A phenylalanine on a strand near the N-terminus marks this site on RidA, an enamine deaminase from Pseudomonadota. A helix and several loops complete the surface, and the binder is a nanobody. Every structure and outcome here is a computer prediction, not a measurement.

Target sequence: MTLQVFGTHPTVPLSAAVRAGDFIFLSGQVPFGPDGRLVGGDIETQTRQVLDNIRAALETAGAMLSDVVKATIWLTDPGDFARFNSVYGAYFDKAPPARSCVVSQLMVDACVEIEVIAYKPLPN

Starting nanobody: EVQLVESGGGQVETGGSLRLSCQASGSTFSKYDMAWFRQRPGKEREFVATITSVRGYTTYGSSVKGRFTISRDNAKSTVYLQMNSLKPEDTAVYYCYAFMYNSYSWGQGTQVTVSS

A model of the two together, with the target as the first chain:
Amino acid sequence: MTLQVFGTHPTVPLSAAVRAGDFIFLSGQVPFGPDGRLVGGDIETQTRQVLDNIRAALETAGAMLSDVVKATIWLTDPGDFARFNSVYGAYFDKAPPARSCVVSQLMVDACVEIEVIAYKPLPN
Amino acid sequence: EVQLVESGGGQVETGGSLRLSCQASGSTFSKYDMAWFRQRPGKEREFVATITSVRGYTTYGSSVKGRFTISRDNAKSTVYLQMNSLKPEDTAVYYCYAFMYNSYSWGQGTQVTVSS
């Protein structure tokens, strides 16, 4: 089995995604906008950006949000939970993945970080 | 940041071939994973093929595997999609996609029409 790596970071030792067989593992995504800078704003704005970034990384590996089977969420403020869930639910509205959601400080100045694992068999 | 321009679309008969090209701007092309997607009439955009920046691994969607080939030329900052044995179901707008950590971009698309 050969690992395929996607979106290697130029200076930090990580890849945006790694495919191992039928599974795709994403690095935790933070709300960087298309210009590479953190978006500001409230938890709703940042959650949309994080989920859009996740979609973009899944797409390069040939997958989509409906292929996600596990999500891990770090929030900096437990008071954001309800508003976070409202946005999150719109992206995962039919068969939501298995989930952990906890409070933690992050390595960047953001309110939310999300890591996902997807299952996407592709033809050999 | 990266700009993508597709070309090579057009009209072709069933069983024919086309080669799409996508020219990227920027000296960092070799660091991008490159992909092709398509949007068929009335359908959502779907994955066609990807070629990674690391080791050049290729992956194909099930509907095109064996008929389409993705390749890249880093010296020309160009990714290609060779489409063989074309079918009417391949009629779509084809989009080039570039991805690296914290940066991704879509082209504007090129139309491919396969007549029966």
């Amino acid at each position: 089995m050969t690992l395929q790596v996607f979106g290697t970071h130029p200076t930090v030792p990580l890849s945006a995604a790694v495919r191992a067989g039928d599974f795709i593992f994403l690095s935790g995504q933070v709300p960087f906008g298309p210009d590479g800078r953190l978006v500001g704003g409230d938890i709703e704005t940042q959650t949309r950006q994080v989920l859009d970034n996740i979609r973009a990384a899944l797409e390069t590996a040939g997958a989509m949000l409906s292929d996600v089977v596990k999500a891990t969420i770090w929030l900096t403020d437990p008071g954001d939970f309800a508003r976070f869930n409202s946005v999150y639910g719109a992206y995962f509205d039919k068969a939501p993945p298995a989930r952990s959601c906890v409070v933690s400080q992050l390595m960047v100045d953001a309110c939310v970080e999300i890591e996902v694992i997807a299952y996407k068999p592709l033809p050999n | 940041e990266v700009q993508l321009v597709e070309s090579g679309g057009g009209q072709v008969e069933t069983g024919g071939s086309l080669r799409l090209s996508c020219q990227a701007s920027g000296s960092t092309f070799s660091k991008y994973d490159m992909a092709w997607f398509r949007q068929r009439p009335g359908k959502e955009r779907e994955f066609v093929a990807t070629i990674t920046s690391v080791r050049g691994y290729t992956t194909y969607g099930s509907s095109v595997k064996g008929r389409f080939t993705i390749s890249r030329d880093n010296a020309k900052s160009t990714v290609y999609l060779q489409m063989n044995s074309l079918k009417p179901e391949d009629t779509a707008v084809y989009y080039c996609y570039a991805f690296m950590y914290n940066s991704y971009s879509w082209g504007q698309g090129t139309q491919v029409t396969v007549s029966s």

Residues are numbered sequentially along each chain, without an antibody numbering scheme. Each variant mutates the current lead, initially the starting nanobody, and is compared with it.

## Position 57

Q: What does p.Tyr57Arg do in CDR2, where the tyrosine rests against target Thr2 and Gln4?

A: Predicted affinity decreases, so the starting design stays. Arg57 hydrogen-bonds to the backbone of target Leu3, and the binder's Thr58 backbone bonds to target Gln4. These gains apparently cannot offset losing the ring's packing and a more distant bond from binder Tyr104 to target Asn53.

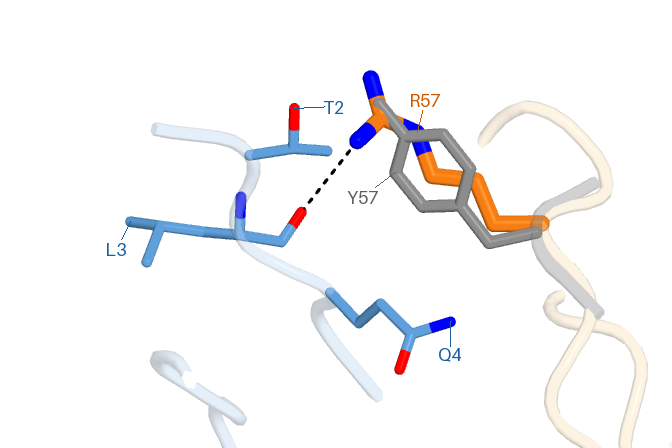
p.Tyr57Arg beside target Thr2, Leu3 and Gln4, with the old side chain gray, the new one orange and target residues blue. Each close-up shows one of several predicted models, with close polar atoms joined by dashes; a bond that most other predictions lack is treated as absent in the text.

## Position 104

Q: CDR3's Tyr104 hydrogen-bonds to Asn53 and lies on Ala56 in the target helix. What follows from p.Tyr104Thr?

A: The predicted effect is strongly negative. Threonine makes no stable contact, probably because it is too short to reach the helix. Binder Thr59 also loses its bond to target Gln4.

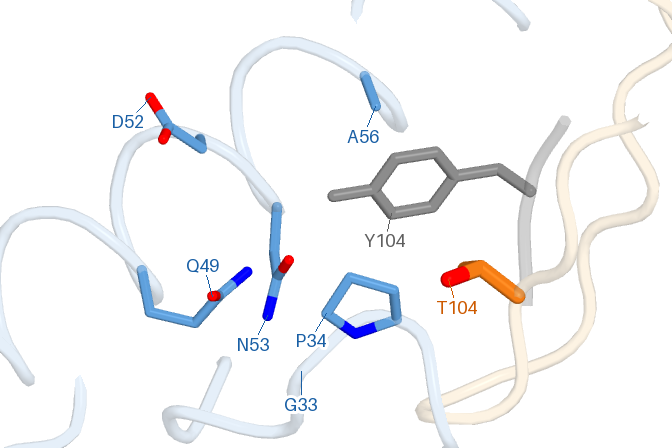
p.Tyr104Thr near target Asp52, Asn53 and Ala56.

## Positions 103 and 104

Q: How does p.Tyr104Lys fare alongside p.Ser103Gly, which replaces a serine that only grazes target Pro34?

A: Predicted affinity falls. Lys104 still lies on target Ala56 but lacks the Asn53 bond, Gly103 has no lasting contact, and binder Thr59 leaves target Leu122. The missing bond may matter, but the two mutations cannot be separated.

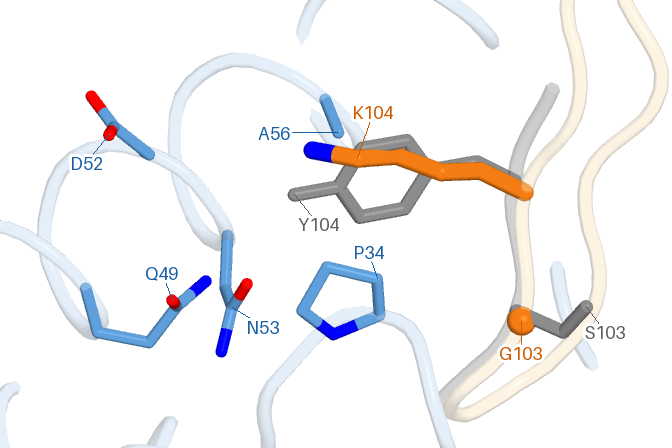
p.Ser103Gly and p.Tyr104Lys near target Pro34, Asn53 and Ala56.

## Position 99

Q: CDR3's Phe99 nestles among target Gly7, Ala16, Ala56, Ala57 and Thr60. What happens with p.Phe99Tyr?

A: The predicted effect is positive, and this variant becomes the current lead. Tyr99 keeps the same neighbors, whose small size leaves room for a ring, and binder Asp33 gains a hydrogen bond to target Thr60. The added hydroxyl may suit this partly polar hollow, though it shows no bond of its own to the target.

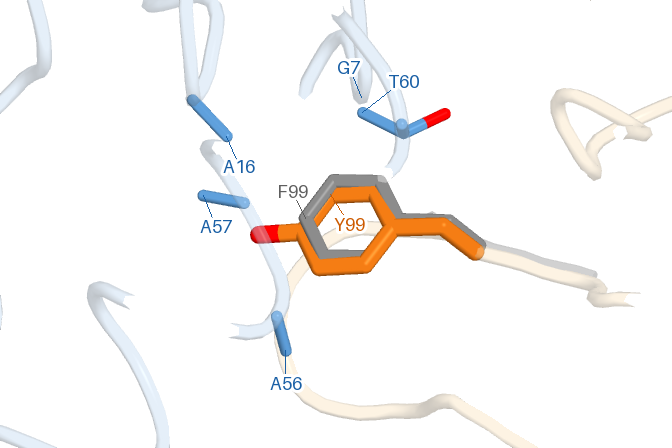
p.Phe99Tyr among target Gly7, Ala16, Ala56, Ala57 and Thr60.

## Positions 33 and 101

Q: CDR1's Asp33 touches target Phe6 and hydrogen-bonds to Thr60 and the Gly7 backbone, while CDR3's Tyr101 lies against target His9, Leu14 and Ala16. What comes of p.Asp33Glu with p.Tyr101Asp?

A: Predicted affinity decreases sharply, and the complex cannot be modelled with confidence. Glutamate may overshoot aspartate's bonding partners, and a charge may sit poorly on the largely nonpolar patch beneath position 101. Either mutation could be responsible.

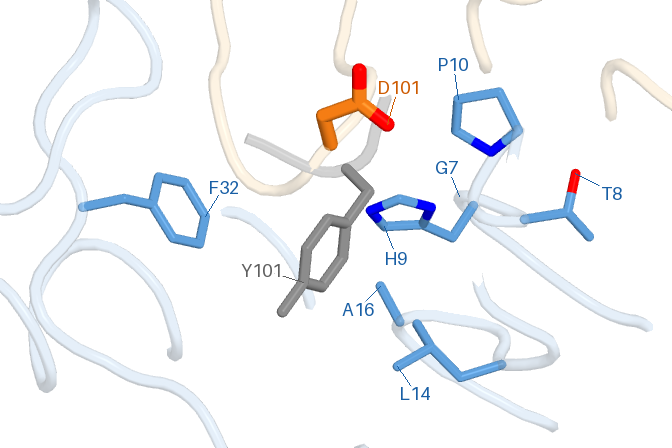
p.Tyr101Asp near target His9, Leu14 and Ala16, with the variant overlaid on the current lead's pose.

## Position 33

Q: What if p.Asp33Ser puts a smaller, neutral side chain beside target Phe6, Gly7 and Thr60?

A: There is a large negative predicted effect, with no reliable placement of the binder. Serine can hydrogen-bond, but it probably lacks the reach and the paired oxygens that let aspartate link two parts of the target.

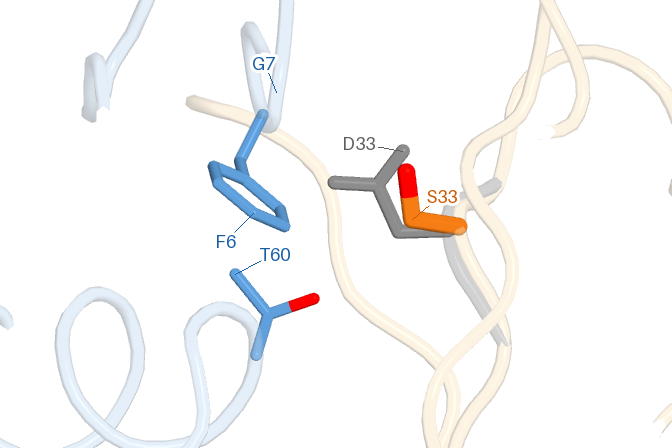
p.Asp33Ser near target Phe6, Gly7 and Thr60, superimposed on the current lead's pose.

## Position 33 again

Q: And what about p.Asp33Ile, a hydrophobic replacement for the aspartate touching target Phe6, Gly7 and Thr60?

A: Predicted affinity drops steeply, again leaving the binding arrangement uncertain. Isoleucine might pack against Phe6, but its side chain cannot hydrogen-bond. The position seems to need aspartate's particular length and polarity.

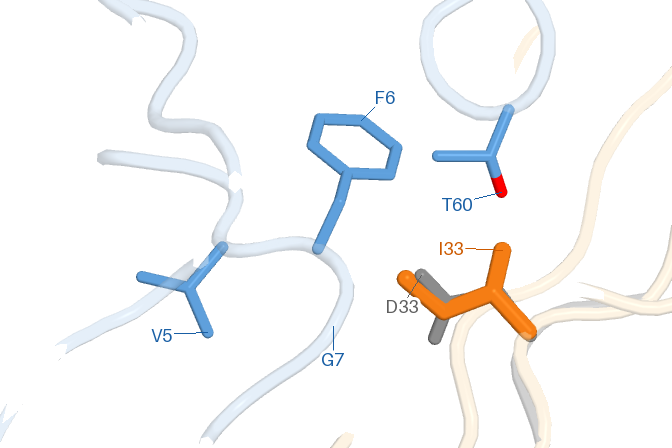
p.Asp33Ile near target Phe6, Gly7 and Thr60, superimposed on the current lead's pose.

## Position 101

Q: What does p.Tyr101Phe do to the ring resting on target His9, Leu14 and Ala16?

A: The predicted effect is about neutral, and the current lead keeps its tyrosine. Phenylalanine meets the same residues, suggesting that the ring supplies the contact and the hydroxyl adds little.

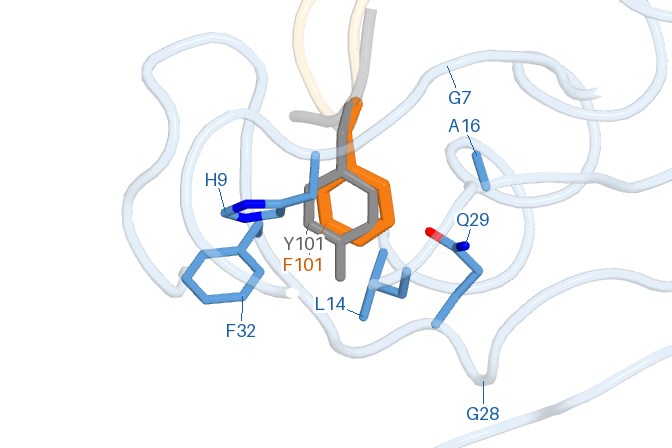
p.Tyr101Phe against target His9, Leu14 and Ala16.

## Positions 99 and 104

Q: Tyr99 fills the hollow between target Gly7 and the helix, and Tyr104 meets target Asn53 and Ala56. How do p.Tyr99Gly and p.Tyr104Arg fare together?

A: Predicted affinity decreases greatly. Arg104 keeps the Asn53 bond, but Gly99 has no stable contact. Binder Met100 now touches target Pro10, and Tyr101 forms backbone bonds with target Gly7 and Thr8. Meanwhile, binder Asp33 loses target Thr60, and Thr59 loses target Gln4 and Leu122. The emptied hollow is a plausible cause, though this pair alone cannot establish it.

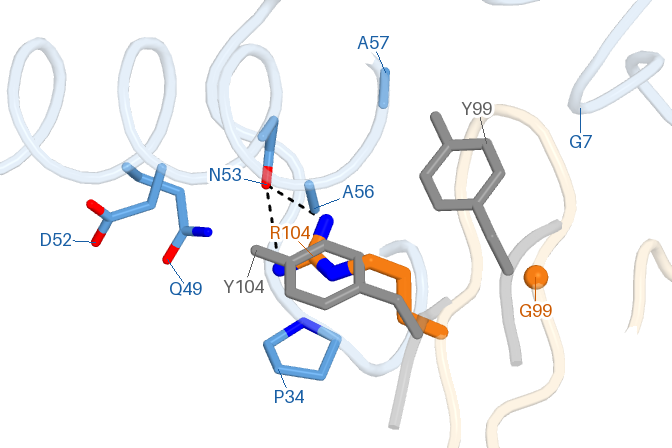
p.Tyr99Gly and p.Tyr104Arg near target Gly7, Asn53, Ala56 and Ala57.

## Position 52

Q: CDR2's Thr52 leans on target Phe6. What is the result of p.Thr52Asn?

A: The predicted effect is negative. Asn52 still touches Phe6 and adds a hydrogen bond to the target's Val5 backbone, so the contacts do not explain the decline. Threonine's methyl group may simply suit the ring better than an amide does.

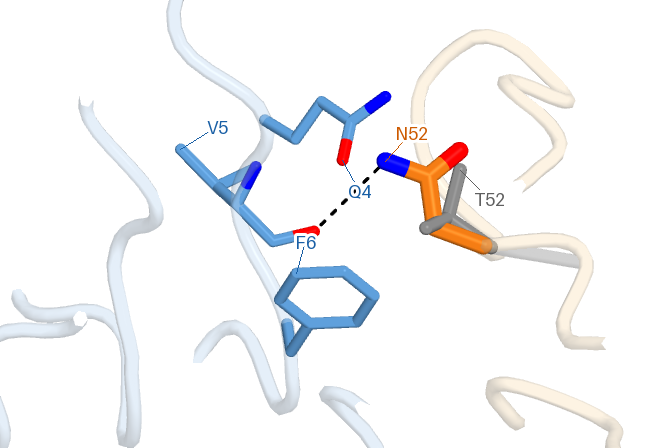
p.Thr52Asn beside target Gln4, Val5 and Phe6.

## Positions 99 and 104 again

Q: What happens when p.Tyr99Gly is paired with p.Tyr104Trp, replacing both tyrosines that flank target Ala56?

A: Predicted affinity is much lower, and no dependable pose emerges. A larger ring at 104 apparently cannot make up for the missing one at 99, although tryptophan's own effect is unknown.

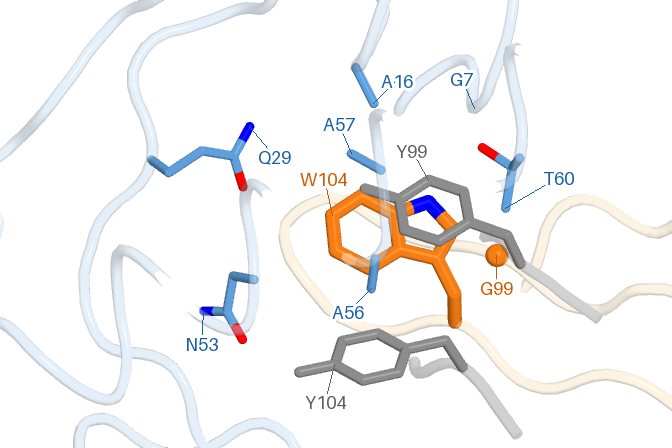
p.Tyr99Gly and p.Tyr104Trp near target Asn53, Ala56 and Thr60, overlaid on the current lead's pose.

## Position 104 again

Q: What does p.Tyr104Arg do alone, in place of the tyrosine on target Asn53 and Ala56?

A: Predicted affinity is essentially unchanged, and Tyr104 stays. Arginine bonds to Asn53 and packs against both residues, while binder Thr59 slips off target Leu122. A long side chain that makes this bond seems sufficient, which points to Gly99 as the main problem in the earlier arginine pair.

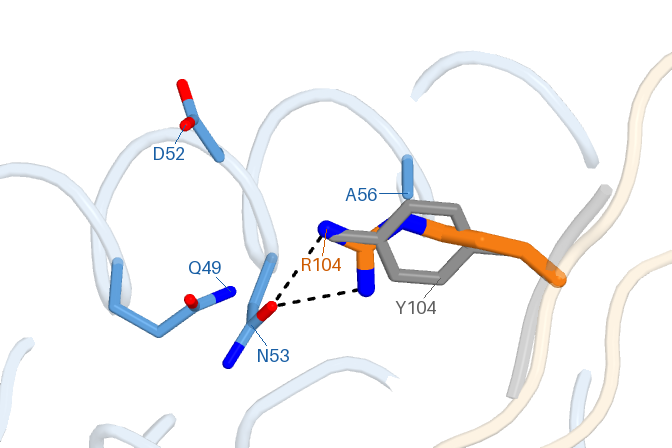
p.Tyr104Arg beside target Asp52, Asn53 and Ala56.

## Position 99 again

Q: How does p.Tyr99Ser fare at the spot surrounded by target Gly7, Ala16, Ala56, Ala57 and Thr60?

A: The predicted effect is heavily negative, and the binder's position becomes uncertain. Serine retains a hydroxyl but little bulk, so filling the hollow is probably the first requirement here.

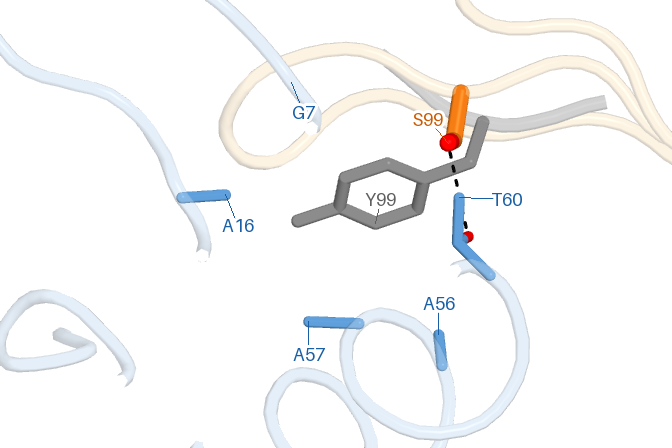
p.Tyr99Ser among target Gly7, Ala16, Ala56, Ala57 and Thr60, overlaid on the current lead's pose.

## Position 59

Q: CDR2's Thr59 hydrogen-bonds to target Gln4 and touches Leu122. What follows from p.Thr59Ala?

A: Predicted affinity increases, making this the current lead. Ala59 only brushes Leu122, and both the Gln4 bond and binder Asp33's bond to target Thr60 disappear. However, framework Phe47 now reaches target Leu122, and binder Tyr57 meets target Phe6. The smaller side chain may let these rings settle closer.

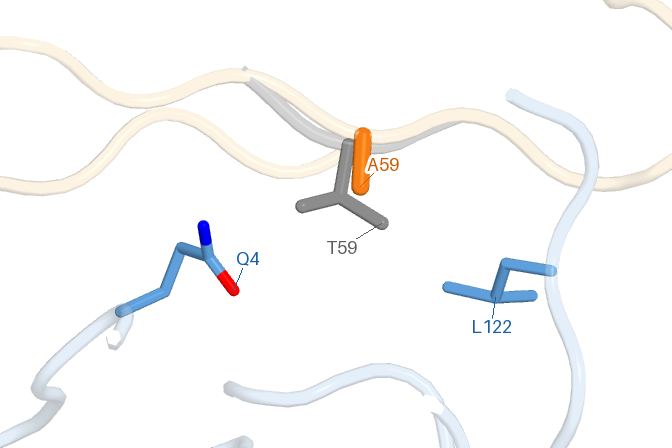
p.Thr59Ala beside target Gln4 and Leu122.

## Position 99 with Ala59 present

Q: What does the reversion p.Tyr99Phe do in the hollow bordered by target Gly7, Ala16 and the helix?

A: Its predicted effect is negative, so Tyr99 remains. Phenylalanine touches the same residues, and the contacts leave the difference unexplained. Tyrosine is favored even though the current lead lacks the Asp33 bond to target Thr60, so that bond is unlikely to be the whole reason.

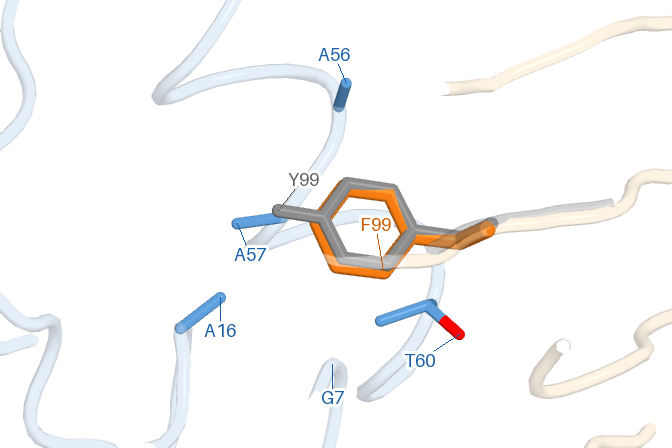
p.Tyr99Phe among target Gly7, Ala16, Ala56, Ala57 and Thr60.

## Position 102

Q: CDR3's Asn102 rests on target Phe32. What comes of p.Asn102Gly?

A: Predicted affinity holds about level, and the current lead stands. Gly102 skims target Gly33, Pro34 and Gly36, while binder Asp33 regains its bond to target Thr60. The asparagine side chain appears dispensable.

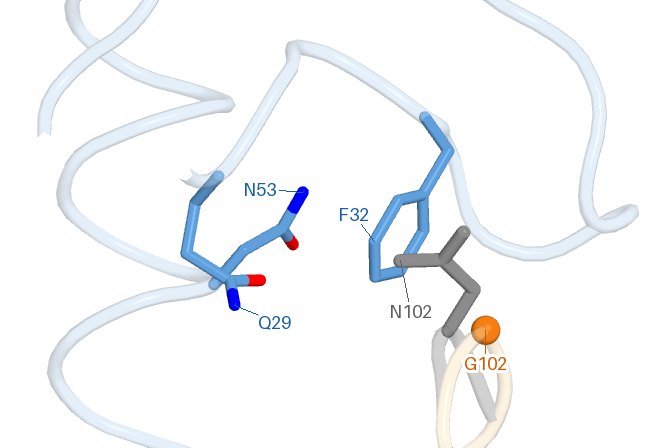
p.Asn102Gly near target Gln29, Phe32 and Asn53.

## Positions 57 and 102

Q: Tyr57 now lies against target Gln4 and Phe6, and Asn102 against target Phe32. What do p.Tyr57Ser and p.Asn102Gly do together?

A: The predicted effect is positive, and both mutations are kept. Ser57 touches and hydrogen-bonds to target Gln4, as the binder's Thr58 backbone also bonds to it. Gly102 grazes target Gly33 and Gly36, and binder Asp33 again bonds to target Thr60. Because Gly102 alone was neutral, serine probably contributes, though it is never tested alone. A short polar group may fit beside Gln4 better than the long arginine tried earlier.

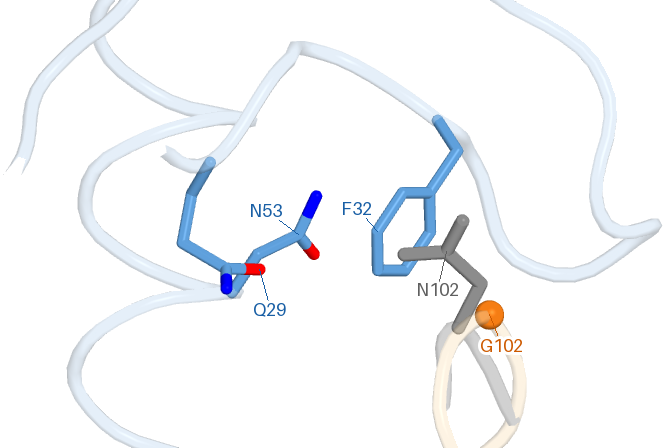
p.Asn102Gly, one of this variant's two mutations, near target Gln29, Phe32 and Asn53.

## What the target wants

The best design carries p.Tyr57Ser, p.Thr59Ala, p.Phe99Tyr and p.Asn102Gly. Its interface is modelled with confidence, and its predicted affinity is far above that of the start.

Final nanobody: EVQLVESGGGQVETGGSLRLSCQASGSTFSKYDMAWFRQRPGKEREFVATITSVRGSTAYGSSVKGRFTISRDNAKSTVYLQMNSLKPEDTAVYYCYAYMYGSYSWGQGTQVTVSS

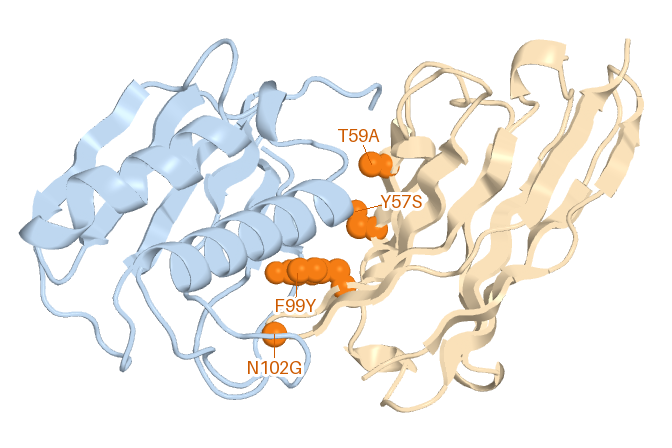
The final complex, with the target pale blue, the binder pale orange and side chains that differ from the start shown as orange spheres.

The predictions favor three anchors on the binder: aspartate at 33 by target Phe6, Gly7 and Thr60; an aromatic ring, preferably tyrosine, at 99 among small target residues; and tyrosine or arginine at 104, reaching target Asn53 and Ala56. Position 101 accepts either tyrosine or phenylalanine against target His9, Leu14 and Ala16.

In CDR2 they favor compact side chains: threonine at 52 on target Phe6, alanine at 59 near target Leu122, and serine at 57 beside target Gln4, at least with glycine at 102. They weigh against replacing Asp33, shrinking 99 or 104, and placing arginine at 57 or asparagine at 52. An extra hydrogen bond alone does not ensure higher predicted affinity at this site.